# Fitting a nanobody to a dienelactone hydrolase domain protein

How does a nanobody cover a surface that mixes greasy side chains, backbone groups in need of hydrogen bonds, and acidic residues that are costly to bury? That is the problem at this site on a dienelactone hydrolase domain-containing protein from the Terrabacteria group. Every structure here, and every gain, loss or lack of change, is a computed estimate rather than a measurement.

Target sequence: MQHTAKVAVMGYCMGGALTVLAAVHVSELDAAVCWYGVPPEAAGDTSTIAIPFQGHFALNDAFFPIDQADALEAKLEAGNVTYECYRYEAQHAFGNENNDIYDPVATQQAWERSLAFLSTHLLANPTANP

Starting nanobody: QVQLQESGGGLVQPGGSLRLSCAASGRISSSDWLSWFRQAPGKEREFVAVANWARGSTFYADSVQGRFTVSRDDAKNTVYLQMNSLKPEDTAVYYCAILEQRGDFILGVYWGQGTQVTVSA

Predicted structure:
Amino acid sequence: MQHTAKVAVMGYCMGGALTVLAAVHVSELDAAVCWYGVPPEAAGDTSTIAIPFQGHFALNDAFFPIDQADALEAKLEAGNVTYECYRYEAQHAFGNENNDIYDPVATQQAWERSLAFLSTHLLANPTANP
Amino acid sequence: QVQLQESGGGLVQPGGSLRLSCAASGRISSSDWLSWFRQAPGKEREFVAVANWARGSTFYADSVQGRFTVSRDDAKNTVYLQMNSLKPEDTAVYYCAILEQRGDFILGVYWGQGTQVTVSA
Repeated sequence: MQHTAKVAVMGYCMGGALTVLAAVHVSELDAAVCWYGVPPEAAGDTSTIAIPFQGHFALNDAFFPIDQADALEAKLEAGNVTYECYRYEAQHAFGNENNDIYDPVATQQAWERSLAFLSTHLLANPTANP
Repeated sequence: QVQLQESGGGLVQPGGSLRLSCAASGRISSSDWLSWFRQAPGKEREFVAVANWARGSTFYADSVQGRFTVSRDDAKNTVYLQMNSLKPEDTAVYYCAILEQRGDFILGVYWGQGTQVTVSA
């Protein structure tokens, strides 16, 4: 059986917020991964997301305070969205290794989760049968 | 569609070295994420290392930090994992994986079939 090619988006910070909006508004996407970004609530109704969504959020985020991620998750739950949301003891941009804030442990965990999630939702692969 | 094939595994004594290769059937871009995972018998698959040359990003699991090094050969479309100071705890099947990224878009995730590394006296 032949499968249609799938595509996802993944982004960080403002790019992360944009991946959330892409998940609301862009019908061609098959999955979205967001790192430490939350768009304004008025920009889109995240309860309408119809694709798998994964979020990675920093507990000590000064740019996107964690209560914004909490509100986002509540919307996802209310919409019965297929989602995973993870929280890390880290600061905004913890995944930027060129920044003093960089947190290698949180980044490793978020990367492992991102790769596993994308492997599951984009194409069949050998890891689905450990 | 990119196919990946690992090689270079084998039996080695503690303290020894091996270099694993992951040959890709298509071009590997500097914007791709090139990673290694391993799975020991009876355990879940675990992260080993990942690199993205366009971002200048490289990071390793704590258990291999300072002993393992990821590199690539663009001309051969091949990713390497140099494993030094090997320990019995490194015994596992090693898998390479490539996440194809262009801008914010993820176009695919590709896994190899694995190569066995056994570290024992």

Numbering is sequential along each chain, not by an antibody scheme, and substitutions always refer to the binder. Initially, the binder's CDR3 pairs with the target strand at Ala8 and Met10, while its other loops and framework cover the target helix bearing Trp111 and Leu115. Each trial is compared with the working design, the best so far.

## Trial 1: W33D+D104L

Binder Trp33 rests on target Trp111, and Asp104 pairs its backbone with target Met10. Predicted binding is improved, and both substitutions enter the working design. Asp33 still touches the tryptophan, while Leu104 keeps the pairing and reaches target Gly15 and Leu18. Added nonpolar contact may help, though neither change is isolated.

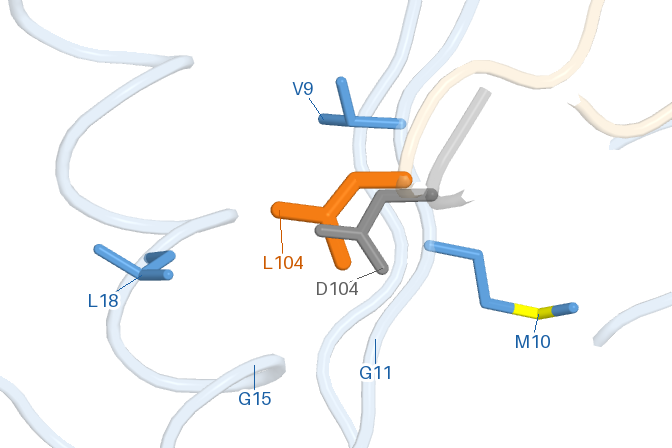
D104L near target Met10, Gly15 and Leu18, with the old side chain gray, the new one orange and target residues blue. In every panel, a dashed line is a polar contact in that particular model; some don't hold up in repeat predictions, and the text doesn't count them.

## Trial 2: R55Y+Y110V

Arg55 in CDR2 grazes target Tyr12, and Tyr110 in CDR3 lies against target Asn125. The pair is predicted to weaken binding and is dropped. Tyr55 meets target Tyr12, Gly95 and Asn96 and hydrogen-bonds to Tyr36, but Val110 has no lasting contact. That loss may outweigh the gains.

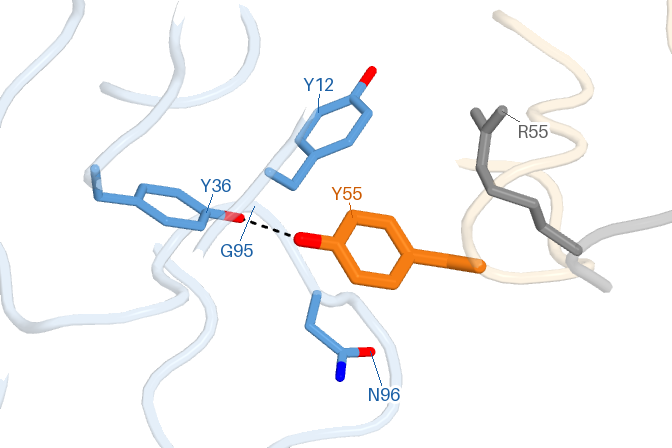
R55Y with target Tyr12, Tyr36, Gly95 and Asn96.

## Trial 3: D33P+S57I

Asp33 in CDR1 contacts target Trp111, while Ser57 in CDR2 just reaches target Glu97. Predicted binding is sharply reduced, so neither substitution stays. Pro33 retains its contact and Ile57 brushes target Gly95, which explains little. Proline may strain the backbone.

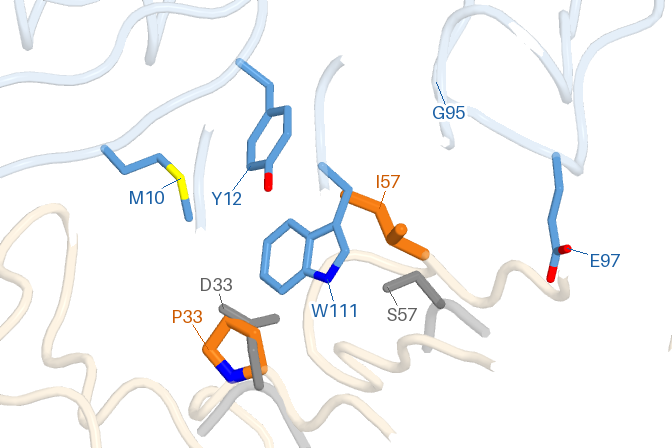
S57I and D33P with target Gly95, Glu97 and Trp111.

## Trial 4: S57N+F105S

Ser57 again changes beside target Glu97, along with Phe105, which covers target Val7, Val9 and Leu29. A large predicted loss of binding rules the pair out. Asn57 settles against the glutamate, but Ser105 only skims the strand, probably leaving a hydrophobic patch uncovered.

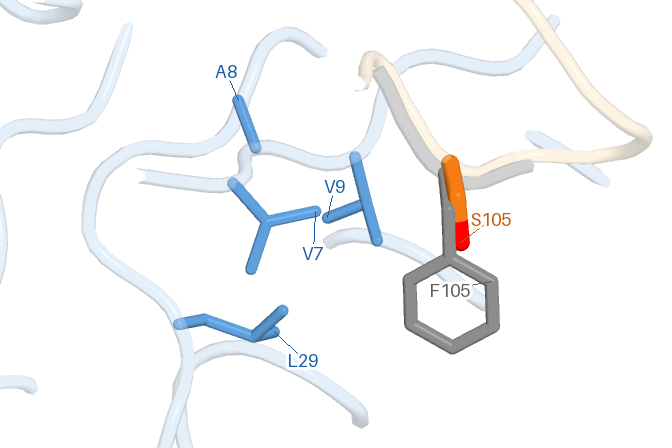
F105S with target Val7, Ala8, Val9 and Leu29.

## Trial 5: S35R+L104Y

Binder Ser35 lightly touches target Trp111 and Leu115, and Leu104 sits on target Gly15 and Leu18. Predicted binding is reduced, and the working design stands. Arg35 hydrogen-bonds to target Gln108, and Tyr104 trades target Leu18 for Gly11. Binder Asp33 and Phe47 lose target Trp111, suggesting that the added bulk displaces neighbors.

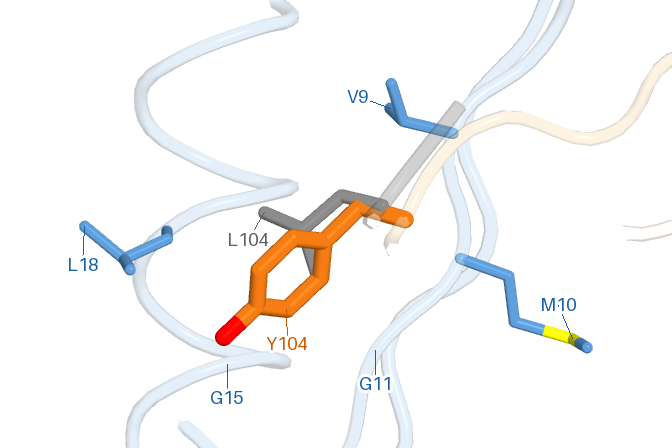
L104Y with target Gly11, Gly15 and Leu18.

## Trial 6: S35D+S57V+G108S

These binder positions make only glancing contacts: Ser35 with target Trp111 and Leu115, Ser57 with Glu97, and Gly108 with Leu122. The set is predicted to weaken binding and is discarded. The nanobody docks differently, with Asp35 hydrogen-bonding to target Ser119, Val57 on the helix and Ser108 bonding to target Lys6. The move obscures each substitution's effect.

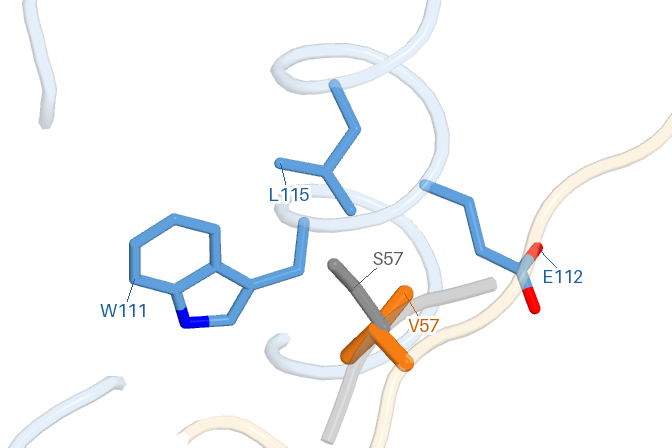
S57V with target Trp111, Glu112 and Leu115, the old binder laid onto the new pose.

## Trial 7: G56Y+I106L

Binder Gly56 skirts target Glu97 and Asn98. Ile106 pairs its backbone with target Ala8 and nestles among Met10, Leu118 and Leu122. Predicted binding is greatly reduced, and both changes are rejected. No reliable pose emerges. Glycine may be needed for the CDR2 turn, or β-branched isoleucine for the strand pairing.

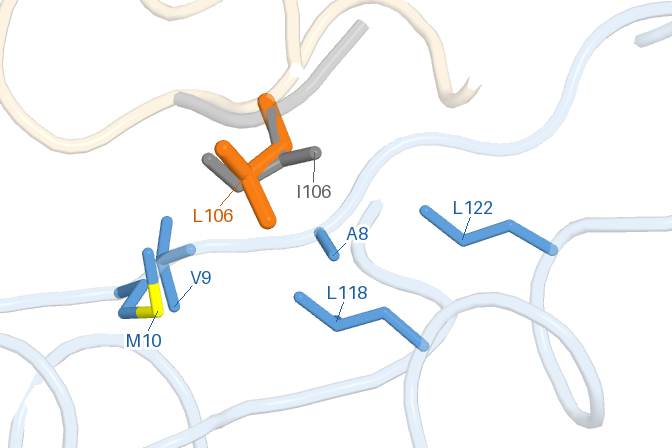
I106L with target Ala8, Met10, Leu118 and Leu122.

## Trial 8: D33W+V109F

Asp33 lies on target Trp111, and Val109 in CDR3 on target Leu118 and Ser119. Together the substitutions are predicted to strengthen binding, and both are kept. The restored Trp33 meets the target tryptophan, while Phe109 adds target Leu115. The rings plausibly cover the helix better, although the binder's own Trp111 loses contacts there.

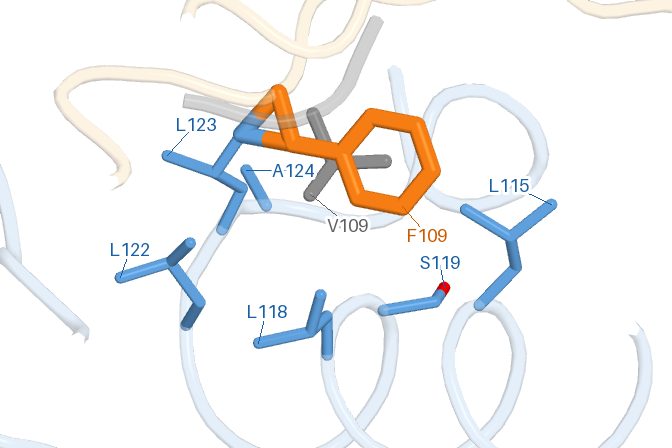
V109F with target Leu115, Leu118 and Ser119.

## Trial 9: Q101E+L104D+F105M

In CDR3, Gln101 and the Leu104 backbone hydrogen-bond to target Met10. Leu104 also touches target Gly15 and Leu18, and Phe105 covers target Val9 and Leu29. Predicted binding is improved, making this the working design.

The pose shifts. Glu101 hydrogen-bonds to target Tyr12, Asp104 pairs with that tyrosine's backbone and bonds to the backbone of target Gly15, and Met105 takes over target Gly15 and Leu18. Framework Arg45 also gains target Ser119 and Leu123. Gly15 lies near the start of a helix, where free amide groups welcome a carboxylate, which may explain why aspartate suits this arrangement.

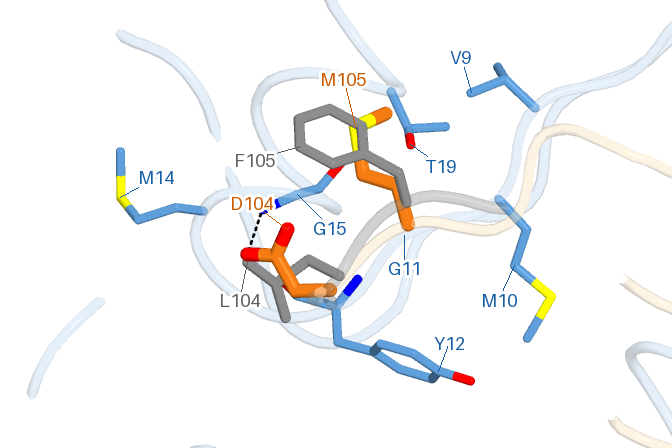
L104D and F105M with target Tyr12, Met14 and Gly15, the old binder laid onto the new pose.

## Trial 10: M105F+L107R+F109I

Met105 covers target Gly15 and Leu18, Leu107 touches target Val9, and Phe109 now bridges target Ala8, Val9, Leu118 and Leu122. Predicted binding is strongly reduced, and nothing is retained. Phe105 keeps its site and adds target Val9, but Arg107 finds no stable partner and Ile109 hardly reaches the leucines. Lost hydrophobic packing is the likely cost.

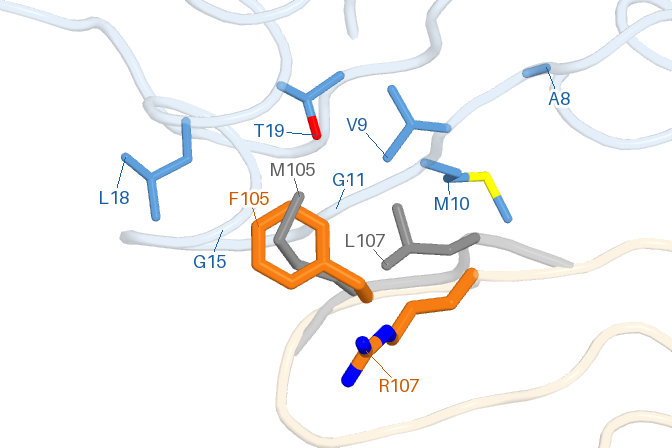
M105F and L107R with target Val9, Gly15 and Leu18.

## Trial 11: M105F+F109I

The same Met105 and Phe109 contacts are at stake, with Leu107 left on target Val9. This pair is predicted to weaken binding and is set aside. The loss is smaller than in trial 10, implicating Arg107 there. Ile109 holds the target leucines but misses the strand, and Asp104 loses its bond to target Gly15, perhaps crowded by Phe105.

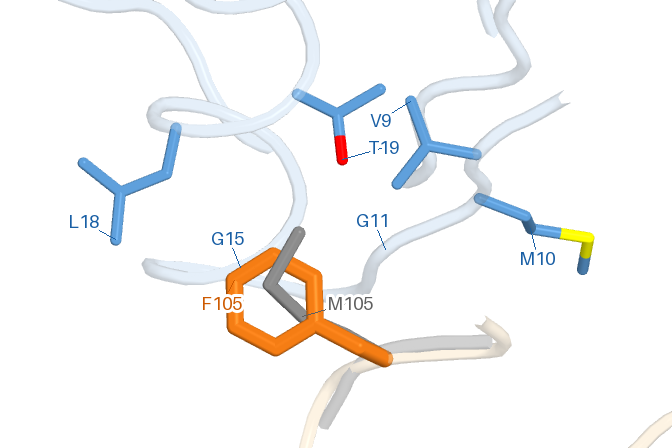
M105F with target Val9, Gly15 and Leu18.

## Trial 12: R55N+L99V+F109V

Arg55 forms a salt bridge with target Glu97, Leu99 contacts target Trp111 and Leu115, and Phe109 spans strand and helix. Predicted binding is heavily reduced, so the working design remains. The variant has no dependable pose. Removing a charge and shortening hydrophobic side chains could each contribute.

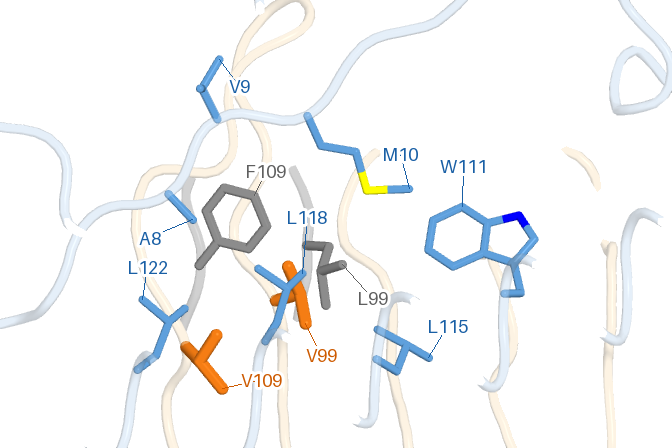
F109V and L99V with target Val9, Trp111, Leu115 and Leu118.

## Trial 13: S35F+M105T

Binder Ser35 sits against target Leu115, and Met105 against target Gly15 and Leu18. The pair is predicted to weaken binding greatly and is not adopted. The pose is too uncertain to interpret, but phenylalanine may overfill position 35, while threonine may lack methionine's reach.

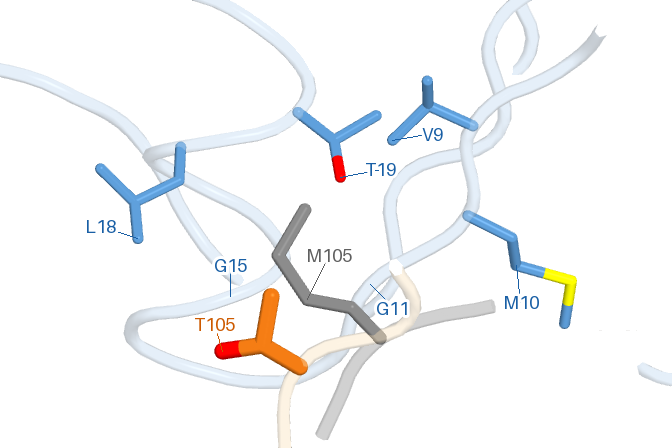
M105T with target Gly15, Leu18 and Thr19.

## Trial 14: W33Y+D104Y+F109M

Trp33 contacts target Trp111, Asp104 holds target Tyr12 and Gly15, and Phe109 lies between strand and helix. Predicted binding is much reduced, and the set is dropped. Tyr33 gains target Met10 and Tyr12, but the pose shifts: Tyr104 pairs with target Met10, and Met109 rests only on target Ser119. CDR3 seems to slip back to its earlier register, while binder Arg45 and Arg55 lose contacts.

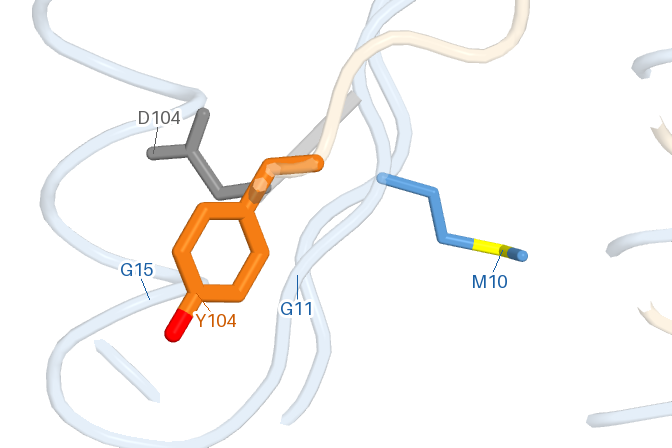
D104Y with target Met10, Gly11 and Gly15, the old binder laid onto the new pose.

## Trial 15: S57R+D104K

Ser57 hydrogen-bonds to target Glu97, and Asp104 engages target Tyr12 and Gly15. These substitutions are predicted to weaken binding severely, and neither is kept. Arg57 lies against target Glu97 and Tyr102, while Lys104 retains only the backbone pairing. A positive charge probably suits the helix start poorly, and binder Asp62 also approaches the like-charged target Glu112.

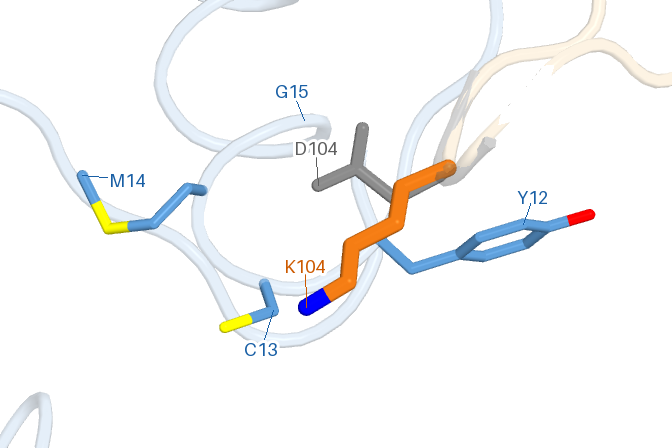
D104K with target Tyr12, Met14 and Gly15.

## Trial 16: S57I

Ser57, with its hydrogen bond to target Glu97, changes alone. Predicted binding is improved, and Ile57 joins the working design. It lies against the glutamate, and binder Ile106 gains target Trp111. Packing may be worth more here than an exposed hydrogen bond. The same substitution fared badly in trial 3, perhaps because of Pro33 or the earlier pose.

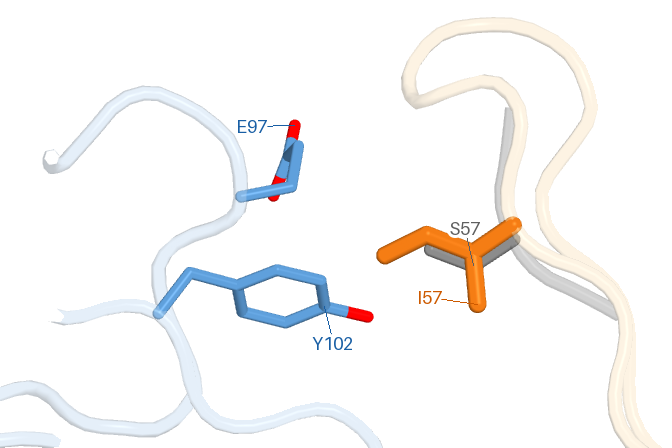
S57I with target Glu97 and Tyr102.

## Trial 17: D104V

Asp104 pairs with target Tyr12, touches it and Gly15, and hydrogen-bonds to the Gly15 backbone. Predicted binding is sharply reduced, so aspartate stays. Val104 preserves the pairing but cannot make the side-chain bond, and binder Glu101 loses target Tyr12. This isolated change suggests that the carboxylate organizes the loop in the present pose.

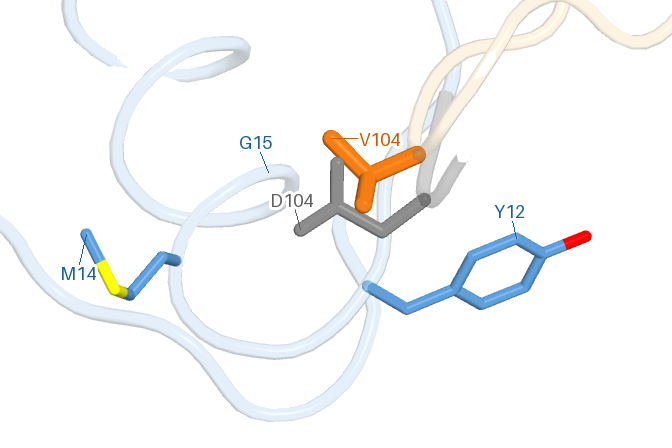
D104V with target Tyr12, Met14 and Gly15.

## Trial 18: D104F+F109V

Asp104 grips target Tyr12 and Gly15, while Phe109 contacts target Ala8, Val9, Leu118 and Leu122. The pair is predicted to weaken binding greatly and is rejected. No trustworthy pose results, plausibly because CDR3 loses both a polar and a hydrophobic anchor.

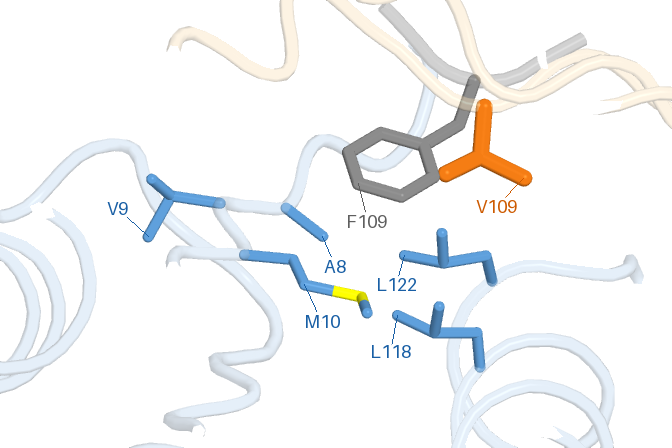
F109V with target Ala8, Val9, Leu118 and Leu122, the variant laid onto the earlier design's pose.

## What this target wants from a binder

The best design comes from trial 16 and differs from the start by S57I+Q101E+F105M+V109F. Its predicted binding is greatly improved, and its interface is modelled with confidence.

Final nanobody: QVQLQESGGGLVQPGGSLRLSCAASGRISSSDWLSWFRQAPGKEREFVAVANWARGITFYADSVQGRFTVSRDDAKNTVYLQMNSLKPEDTAVYYCAILEERGDMILGFYWGQGTQVTVSA

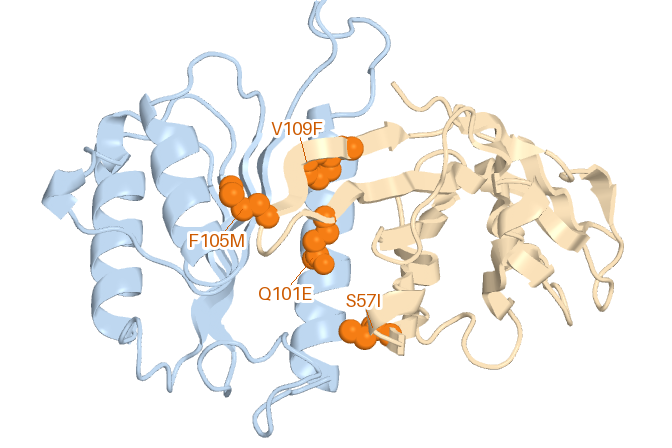
The whole final complex, with the target pale blue, the binder pale orange and side chains that differ from the start as orange spheres.

The predictions favor a CDR3 that pairs with the target strand, through binder Asp104 at Tyr12 and Ile106 at Met10. In this pose, position 104 has the clearest requirement: a short acidic side chain that reaches the backbone of target Gly15. Leucine served only in the earlier arrangement. Binder Glu101 adds a hydrogen bond to target Tyr12.

Around that polar center, the predictions favor hydrophobic cover: flexible Met105 on target Leu18, Leu107 on target Val9, and aromatic Phe109 between strand and helix. Binder Trp33, Leu99 and the framework cover the helix itself. At target Glu97, the favored pairing is a salt bridge from Arg55 with packing from Ile57.

The changes to avoid are replacing Asp104 in this pose and putting arginine at 107. Small polar residues at 105, smaller side chains at 109, bulk at 35 and proline at 33 also accompany predicted losses, though only in combination with other substitutions.